The starting design is a 63-residue minibinder with four helices, set against a TfoX family protein from Cystobacterineae. All structures and binding outcomes described here are computed, and none has been measured.

Target sequence: MPRMDSLVEYTLELLEPLGRIQARSMFGGWGLMFGGRMFGIILGGQLYLKVDDVTRPAFAAEGCRPFSYESKGKTYVMNYWTPPVDAEDDGRMLLPWARRAVEAAARTAVKKAAAKKAPAVKKAPTAKKAPAAKKAPAAKKAPAKKAAAKKAAPKPKSKPRLKPS

Starting binder sequence: DDDERIISAVFEQAVIAGVSDKTIERLKREFASYTKNADKFIFVLRVFEKYLDGKNLAAILSN

Co-folded model of the target and the binder:
Amino acid sequence: MPRMDSLVEYTLELLEPLGRIQARSMFGGWGLMFGGRMFGIILGGQLYLKVDDVTRPAFAAEGCRPFSYESKGKTYVMNYWTPPVDAEDDGRMLLPWARRAVEAAARTAVKKAAAKKAPAVKKAPTAKKAPAAKKAPAAKKAPAKKAAAKKAAPKPKSKPRLKPS
Amino acid sequence: DDDERIISAVFEQAVIAGVSDKTIERLKREFASYTKNADKFIFVLRVFEKYLDGKNLAAILSN
């Protein structure tokens, strides 16, 4: 079995005119870097390209879709979008989209550097904490309470249910 | 393994990039909670996107 994903090799061939690309495997996926910045990822047999506010309209106009991933009840929608379907196997068509991704990565890095110099004075997200209501409802002398009643809820045979799609 | 070396380098570079110790510890706890590789990949990508720049990425890649 090749150590390198064949989609990765193919993508690097298609994008050879871009210049020096570094591909790095990590945790079963791949990062594609140009100029020290990640401009693409390959995961699950699909290439995604970096998108920012400048390029998003062009990607959306071609029916491209952002990478979306759910983990631990959270949905992560990343700024990495599929290229147009017609471009996935045509380097002349793919190259302009990859150049847009390299540019988006560069703009994002500039914004990130500027934010470091102006520390955010405000952060908002309140935890969504369960109402950890006091589970200390003053349970004091609970003398004879064989409230044994409530323990009889034993049959949550919830099989692992089918995956929602 | 390469994945273990990469995640160690990611945290080292986050420290160099100025991420606070408190945030590093939170990130390490979050990473430790993941068992699936896809979760770990997305975690690494989020750290790259939020905290790291080209110098940090180059150090990780040139390892």
């Amino acid at each position: 079995m090749p150590r390198m994903d064949s989609l990765v090799e193919y993508t690097l061939e298609l994008l050879e005119p871009l210049g020096r690309i570094q591909a790095r495997s990590m945790f079963g996926g791949w990062g594609l870097m140009f100029g020290g910045r990640m401009f693409g990822i390959i995961l699950g047999g699909q290439l995604y390209l970096k998108v920012d506010d400048v390029t998003r309209p062009a990607f959306a106009a071609e029916g491209c879709r952002p990478f979306s991933y759910e983990s631990k009840g959270k949905t992560y929608v990343m700024n990495y979008w599929t290229p147009p379907v017609d471009a996935e196997d045509d380097g002349r068509m793919l190259l302009p989209w990859a150049r847009r991704a390299v540019e988006a990565a560069a703009r994002t890095a500039v914004k990130k550097a500027a934010a470091k110099k102006a520390p955010a004075v405000k952060k908002a997200p309140t935890a969504k904490k369960a109402p950890a209501a006091k589970k200390a409802p003053a349970a004091k002398k609970a003398p004879a309470k064989k409230a044994a009643a409530k323990k009889a809820a034993p049959k949550p045979k919830s099989k692992p249910r089918l995956k929602p799609s | 393994d390469d994945d273990e070396r990469i995640i160690s380098a990611v945290f080292e570079q986050a420290v160099i990039a100025g991420v606070s110790d408190k945030t590093i510890e939170r990130l390490k706890r979050e990473f430790a909670s993941y068992t699936k590789n896809a979760d770990k990949f997305i975690f690494v990508l989020r750290v790259f996107e939020k905290y790291l720049d080209g110098k940090n990425l180059a150090a990780i890649l040139s390892n």

Binder helix 3 supplies most of the interface, lying across target strands that carry M26, M38, I41, L43 and Y69. Side chains from helices 1, 2 and 3 gather around F27, on a target loop, while helix 4 reaches the target's R24 and M33. This design is the first current lead.

## Variant 1: A38->L

A38->L is expected to leave binding about as it is. In helix 3, the alanine rests against target Y69, whereas leucine meets target L43. Binder S33 and Y34 lose touch with target K72, and D39 loses its backbone hydrogen bond to target Y69. Gains and losses may cancel, and the swap is not kept.

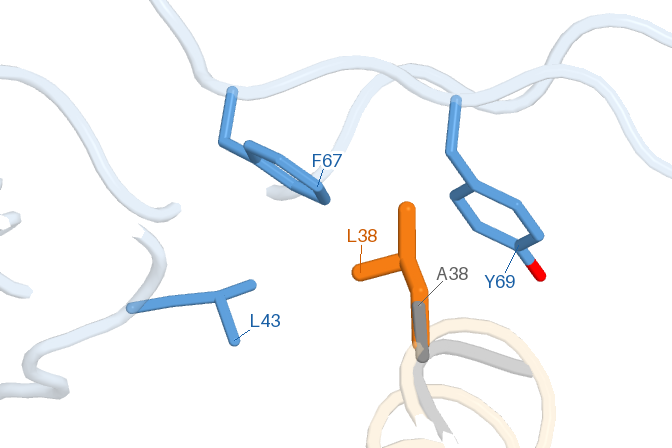
A38->L, with the old side chain in gray, the new one in orange and target L43, F67 and Y69 in blue. Dashes in these pictures mark polar contacts in a single prediction; some don't hold up in repeat predictions, and the text doesn't count them.

## Variant 2: S62->L

For this binder, S62->L is predicted to help binding. The serine, in helix 4, has no steady partner, but leucine reaches target Q22, R24 and M33. Binder D53 also gains a salt bridge to target K116. Glutamine and arginine have nonpolar stems beneath their polar tips, so together with methionine they plausibly make a good bed for leucine. This variant becomes the current lead.

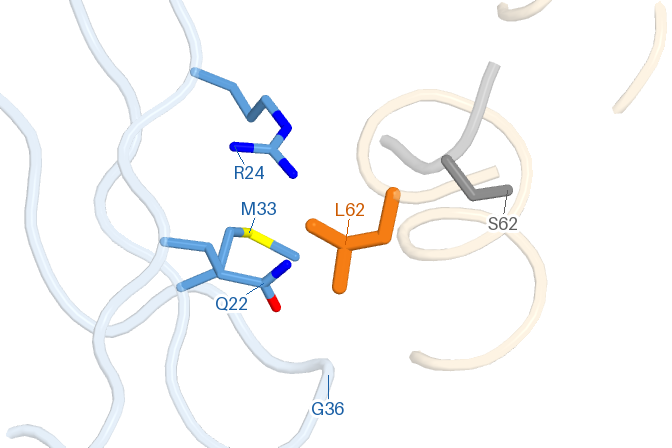
S62->L beside target Q22, R24 and M33.

## Variant 3: D3->L

Relative to the current lead, D3->L makes the design a far poorer predicted binder. The aspartate, in helix 1, touches target F27 and hydrogen-bonds to its backbone. Leucine keeps the touch but cannot form the bond. Binder I7 also leaves F27, and F48 leaves target M26 and M38, although helix 4 picks up those methionines. The hydrogen bond may hold the target loop in place. D3 stays.

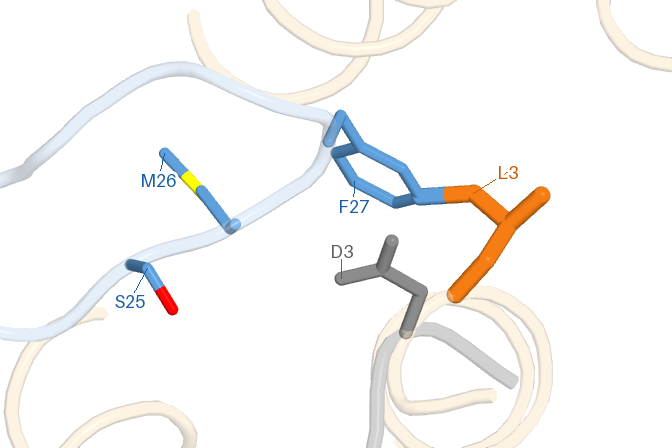
D3->L with target S25, M26 and F27.

## Variant 4: N37->V and L45->V

The variant with N37->V and L45->V is modelled as roughly affinity-preserving. Both positions lie in helix 3. Residue 37 stays against target F27, while residue 45 trades target I41 for M38, M78 and Y80. Binder R46 moves from target Y76 to Y69. The helix seems to rearrange its contacts without net benefit, and neither swap is kept.

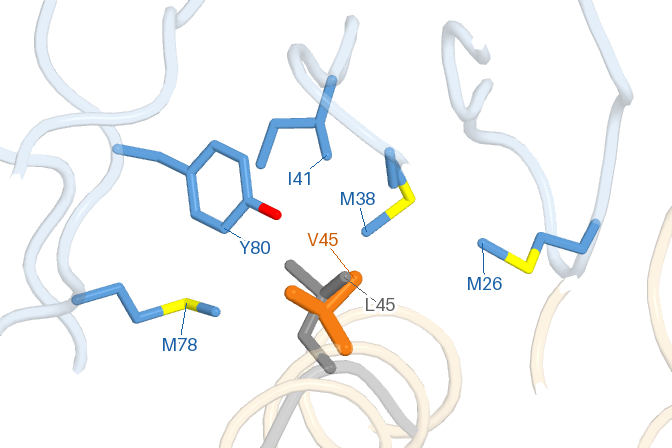
L45->V among target M38, I41, M78 and Y80.

## Variant 5: D3->V

D3->V gives a much worse predicted binder. Like leucine, valine still touches target F27 but gives up the bond to its backbone, and the same contacts of binder I7 and F48 disappear. When differently shaped nonpolar residues fare alike, the missing polar group is the likelier cause. The current lead stands.

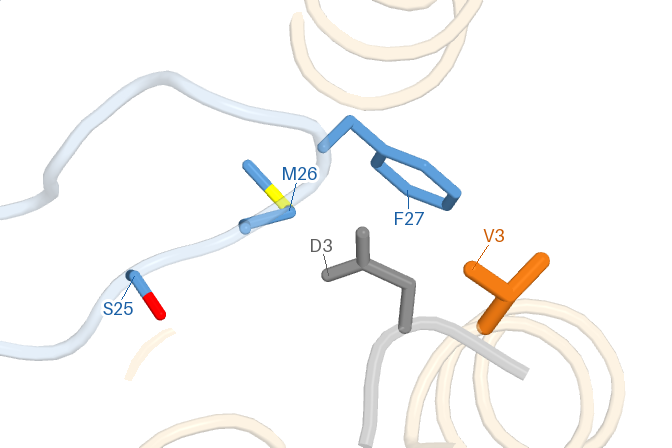
D3->V next to target S25, M26 and F27.

## Variant 6: F41->E

In the modelled complex, F41->E is a strongly affinity-reducing change. The phenylalanine projects from helix 3 onto target M26, G29, W30, I41 and L43. Glutamate retains L43 and hydrogen-bonds to the G29 backbone, but loses the rest. That bond probably cannot repay the cost of stripping water from a charge in so nonpolar a patch. F41 stays.

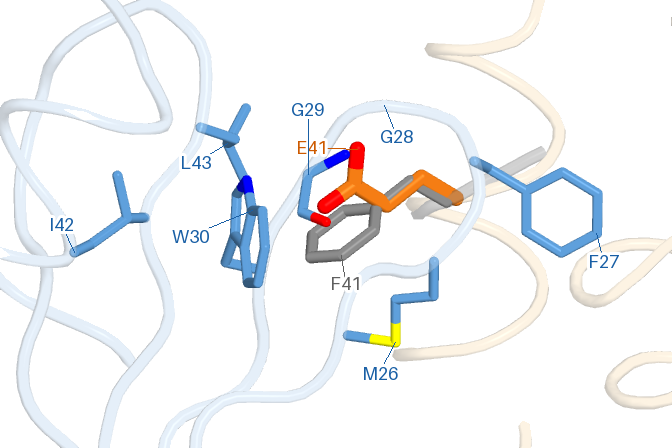
F41->E amid target M26, G29, W30 and L43.

## Variant 7: F41->D

F41->D is expected to weaken binding. Aspartate hydrogen-bonds to the backbone of target F27, G28 and G29 but no longer reaches W30 or I41. The binder shifts, and its D3 loses the bond to target F27. The new bonds may partly offset another badly placed charge, but the swap is dropped.

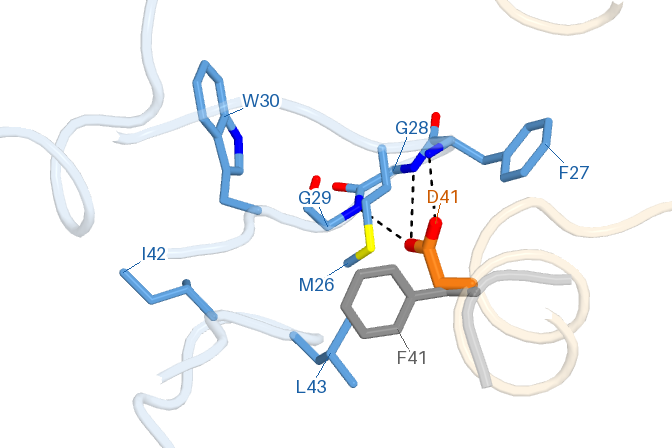
F41->D with target M26, F27, G28, G29 and L43.

## Variant 8: F31->P

For this binder, F31->P is predicted to hinder binding severely. The phenylalanine in helix 2 leans on target F27, while proline makes no lasting target contact. Proline also lacks the backbone NH that a helix uses, so both the lost ring and a disturbed helix could contribute. F31 stays.

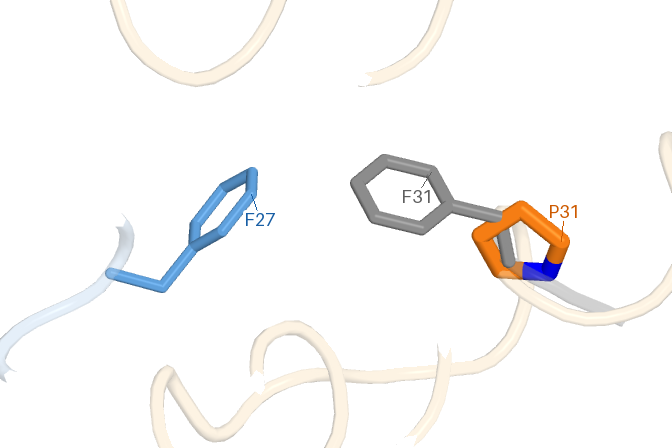
F31->P near target F27.

## Variant 9: E49->D

Relative to the current lead, E49->D yields a roughly equivalent predicted binder. The shorter acid in helix 3 keeps the salt bridge to target K50 and the backbone hydrogen bond to target K112. It loses a hydrogen bond to target Y80, which apparently matters little. The current lead keeps E49.

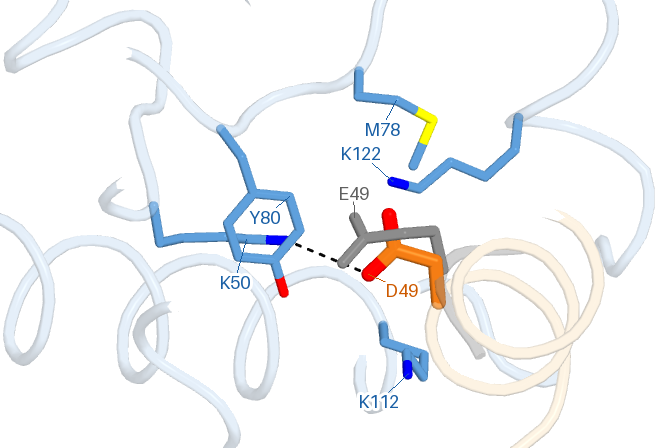
E49->D with target K50, Y80 and K112.

## Variant 10: I7->F and L61->P

The variant with I7->F and L61->P is modelled as sharply affinity-lowering. In helix 1, isoleucine sits against target F27, which phenylalanine only grazes. In helix 4, proline gives up leucine's contact with target M33 and its backbone bond to target R24, a bond that passes to binder I60. Links to target K112 and K116 are lost too. Either swap could be responsible, and both are discarded.

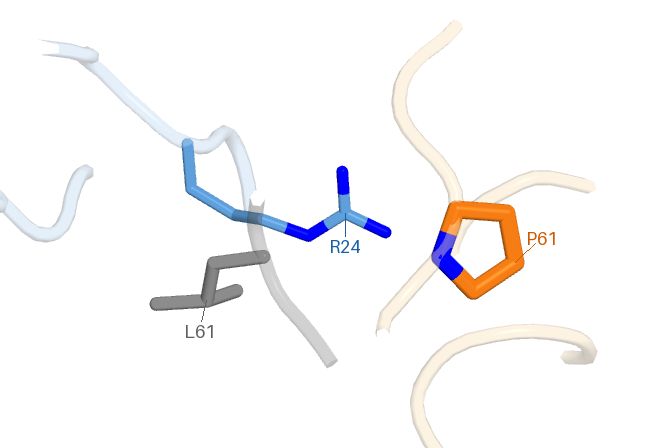
L61->P near target R24, with the old binder laid onto the new pose.

## Variant 11: I42->V

I42->V gives a better predicted binder. This helix 3 position lies against target F67 and Y69, and valine keeps both while adding Y76. Although it is one carbon smaller, valine may settle more neatly among these rings. This variant becomes the current lead, carrying L62 and V42.

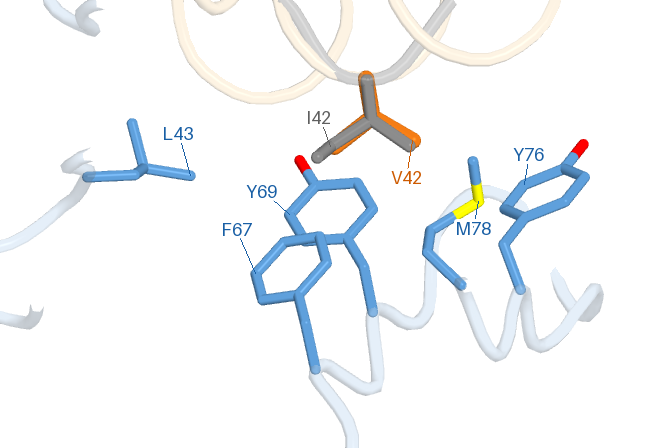
I42->V among target F67, Y69 and Y76.

## Variant 12: R46->P

In the modelled complex, R46->P is a strongly affinity-reducing change. Arginine lies along target Y76 and M78, and proline holds neither. The binder shifts, and its I7, D39 and F48 lose contacts as well. Such scattered losses suggest that proline distorts helix 3, the main binding helix. R46 stays.

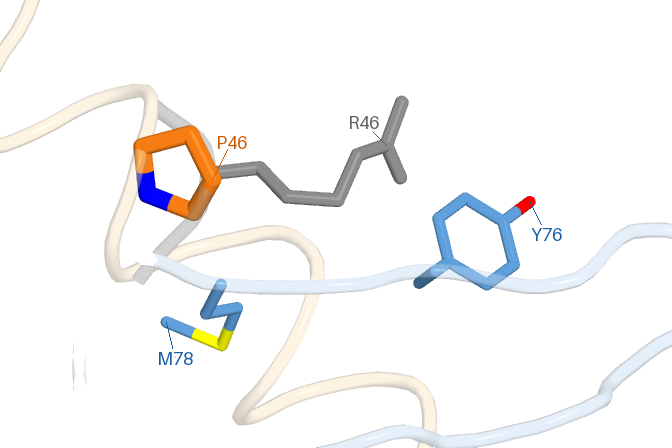
R46->P beside target Y76 and M78.

## Variant 13: D1->H and G54->D

Together, D1->H and G54->D are expected to improve binding. Binder residue 1 has no steady target contact in either form. In helix 4, glycine only brushes target G36, whereas aspartate meets target R37 and A109 and forms a salt bridge with the arginine. Binder L61 also gains target M26. The charge pair is a plausible explanation, though the swaps are not tested separately. Both enter the current lead.

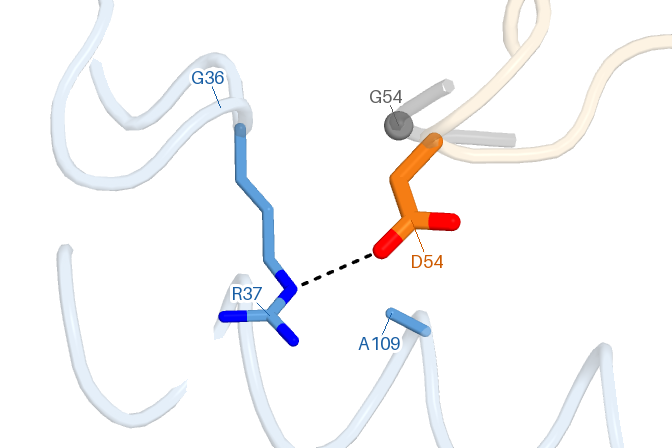
G54->D with target G36, R37 and A109.

## Variant 14: F48->M

For this binder, F48->M is predicted to be about binding-neutral. Methionine loses the ring's contacts with target M26 and M38, but the hydrogen bond from the helix 3 backbone to target K112 remains. The ring therefore seems dispensable, though the current lead retains it.

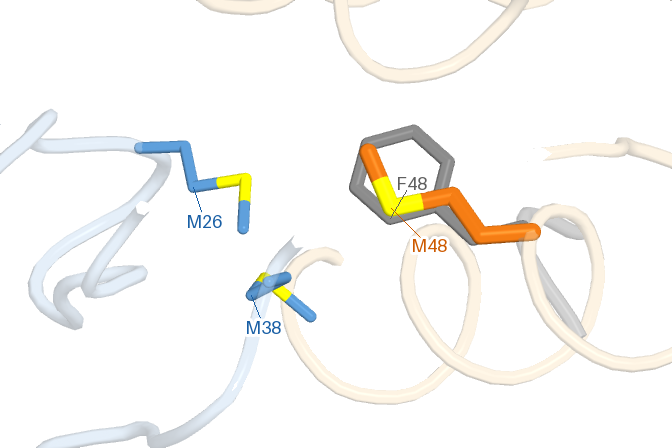
F48->M beside target M26 and M38.

## Variant 15: H1->S

Relative to the current lead, H1->S yields a comparable predicted binder. Neither residue engages the target from this end of the chain. Histidine itself thus seems unnecessary for the gain in variant 13, although removing the original aspartate could still have mattered. H1 stays.

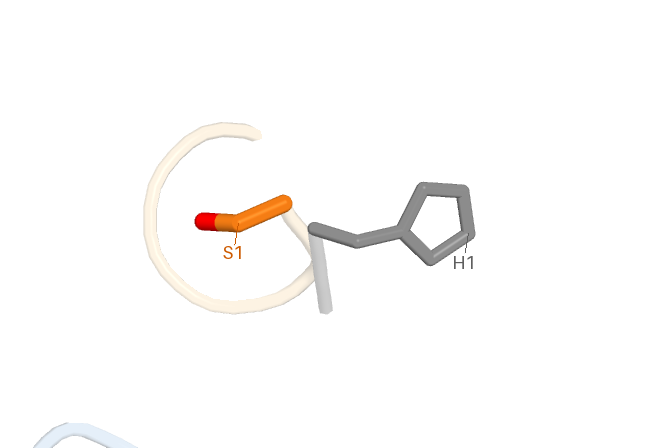
H1->S, with no target residue close enough to be drawn.

## Variant 16: F41->V

Variant F41->V is modelled as roughly affinity-preserving. Of the target patch under the phenylalanine, valine retains only L43, so the contacts do not readily explain the outcome. Set beside glutamate and aspartate, it suggests that this position tolerates a smaller side chain better than a negative charge. The swap is not kept.

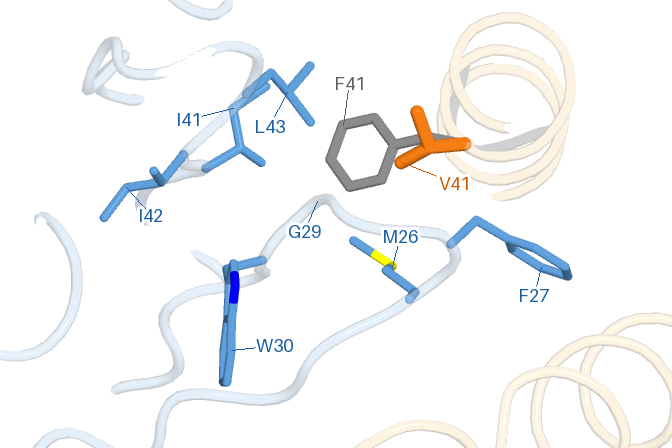
F41->V amid target M26, W30, I41 and L43.

## Variant 17: E49->D

E49->D, now made in a lead that includes V42, H1 and D54, gives essentially no change in predicted binding. This time aspartate loses the salt bridge to target K50 while keeping the backbone bond to target K112. The bridge appears to contribute little, and E49 stays.

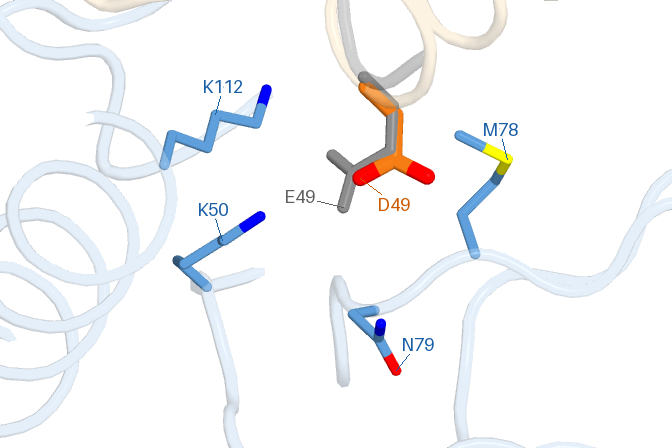
E49->D near target K50, M78 and K112.

## What this target wants

The best design overall is variant 13, which carries D1->H, I42->V, G54->D and S62->L. It is predicted to bind far better than the start, and its interface is modelled with confidence.

Final binder sequence: HDDERIISAVFEQAVIAGVSDKTIERLKREFASYTKNADKFVFVLRVFEKYLDDKNLAAILLN

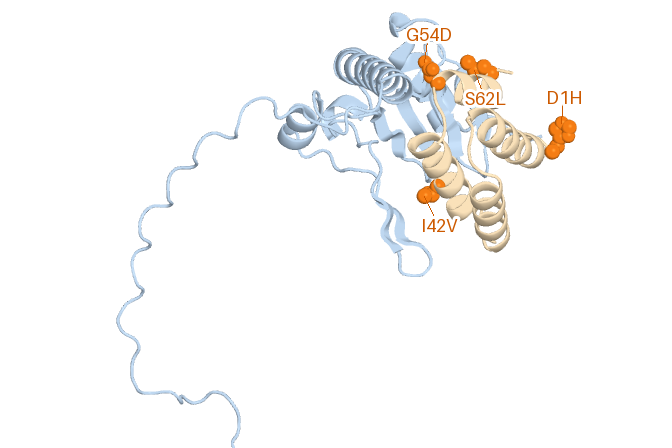
The final complex, with the target in pale blue, the binder in pale orange and side chains that differ from the start as orange spheres.

The predictions favor a binder that surrounds target F27, with an aspartate at binder position 3 to bond to the loop backbone and a phenylalanine at 31 against the residue. Along helix 3, they favor a nonpolar residue at 41, either phenylalanine or valine, and a compact valine at 42 among the target's aromatic rings. In helix 4, they favor leucines at 61 and 62 over target R24 and M33, and probably an acid at 54 facing target R37.

Binder positions 1, 38, 48 and 49 accept the alternatives tried with little predicted effect, as do 37 and 45 when swapped together. The predictions argue against a nonpolar residue at 3, a negative charge at 41, and proline within the helices that meet the target.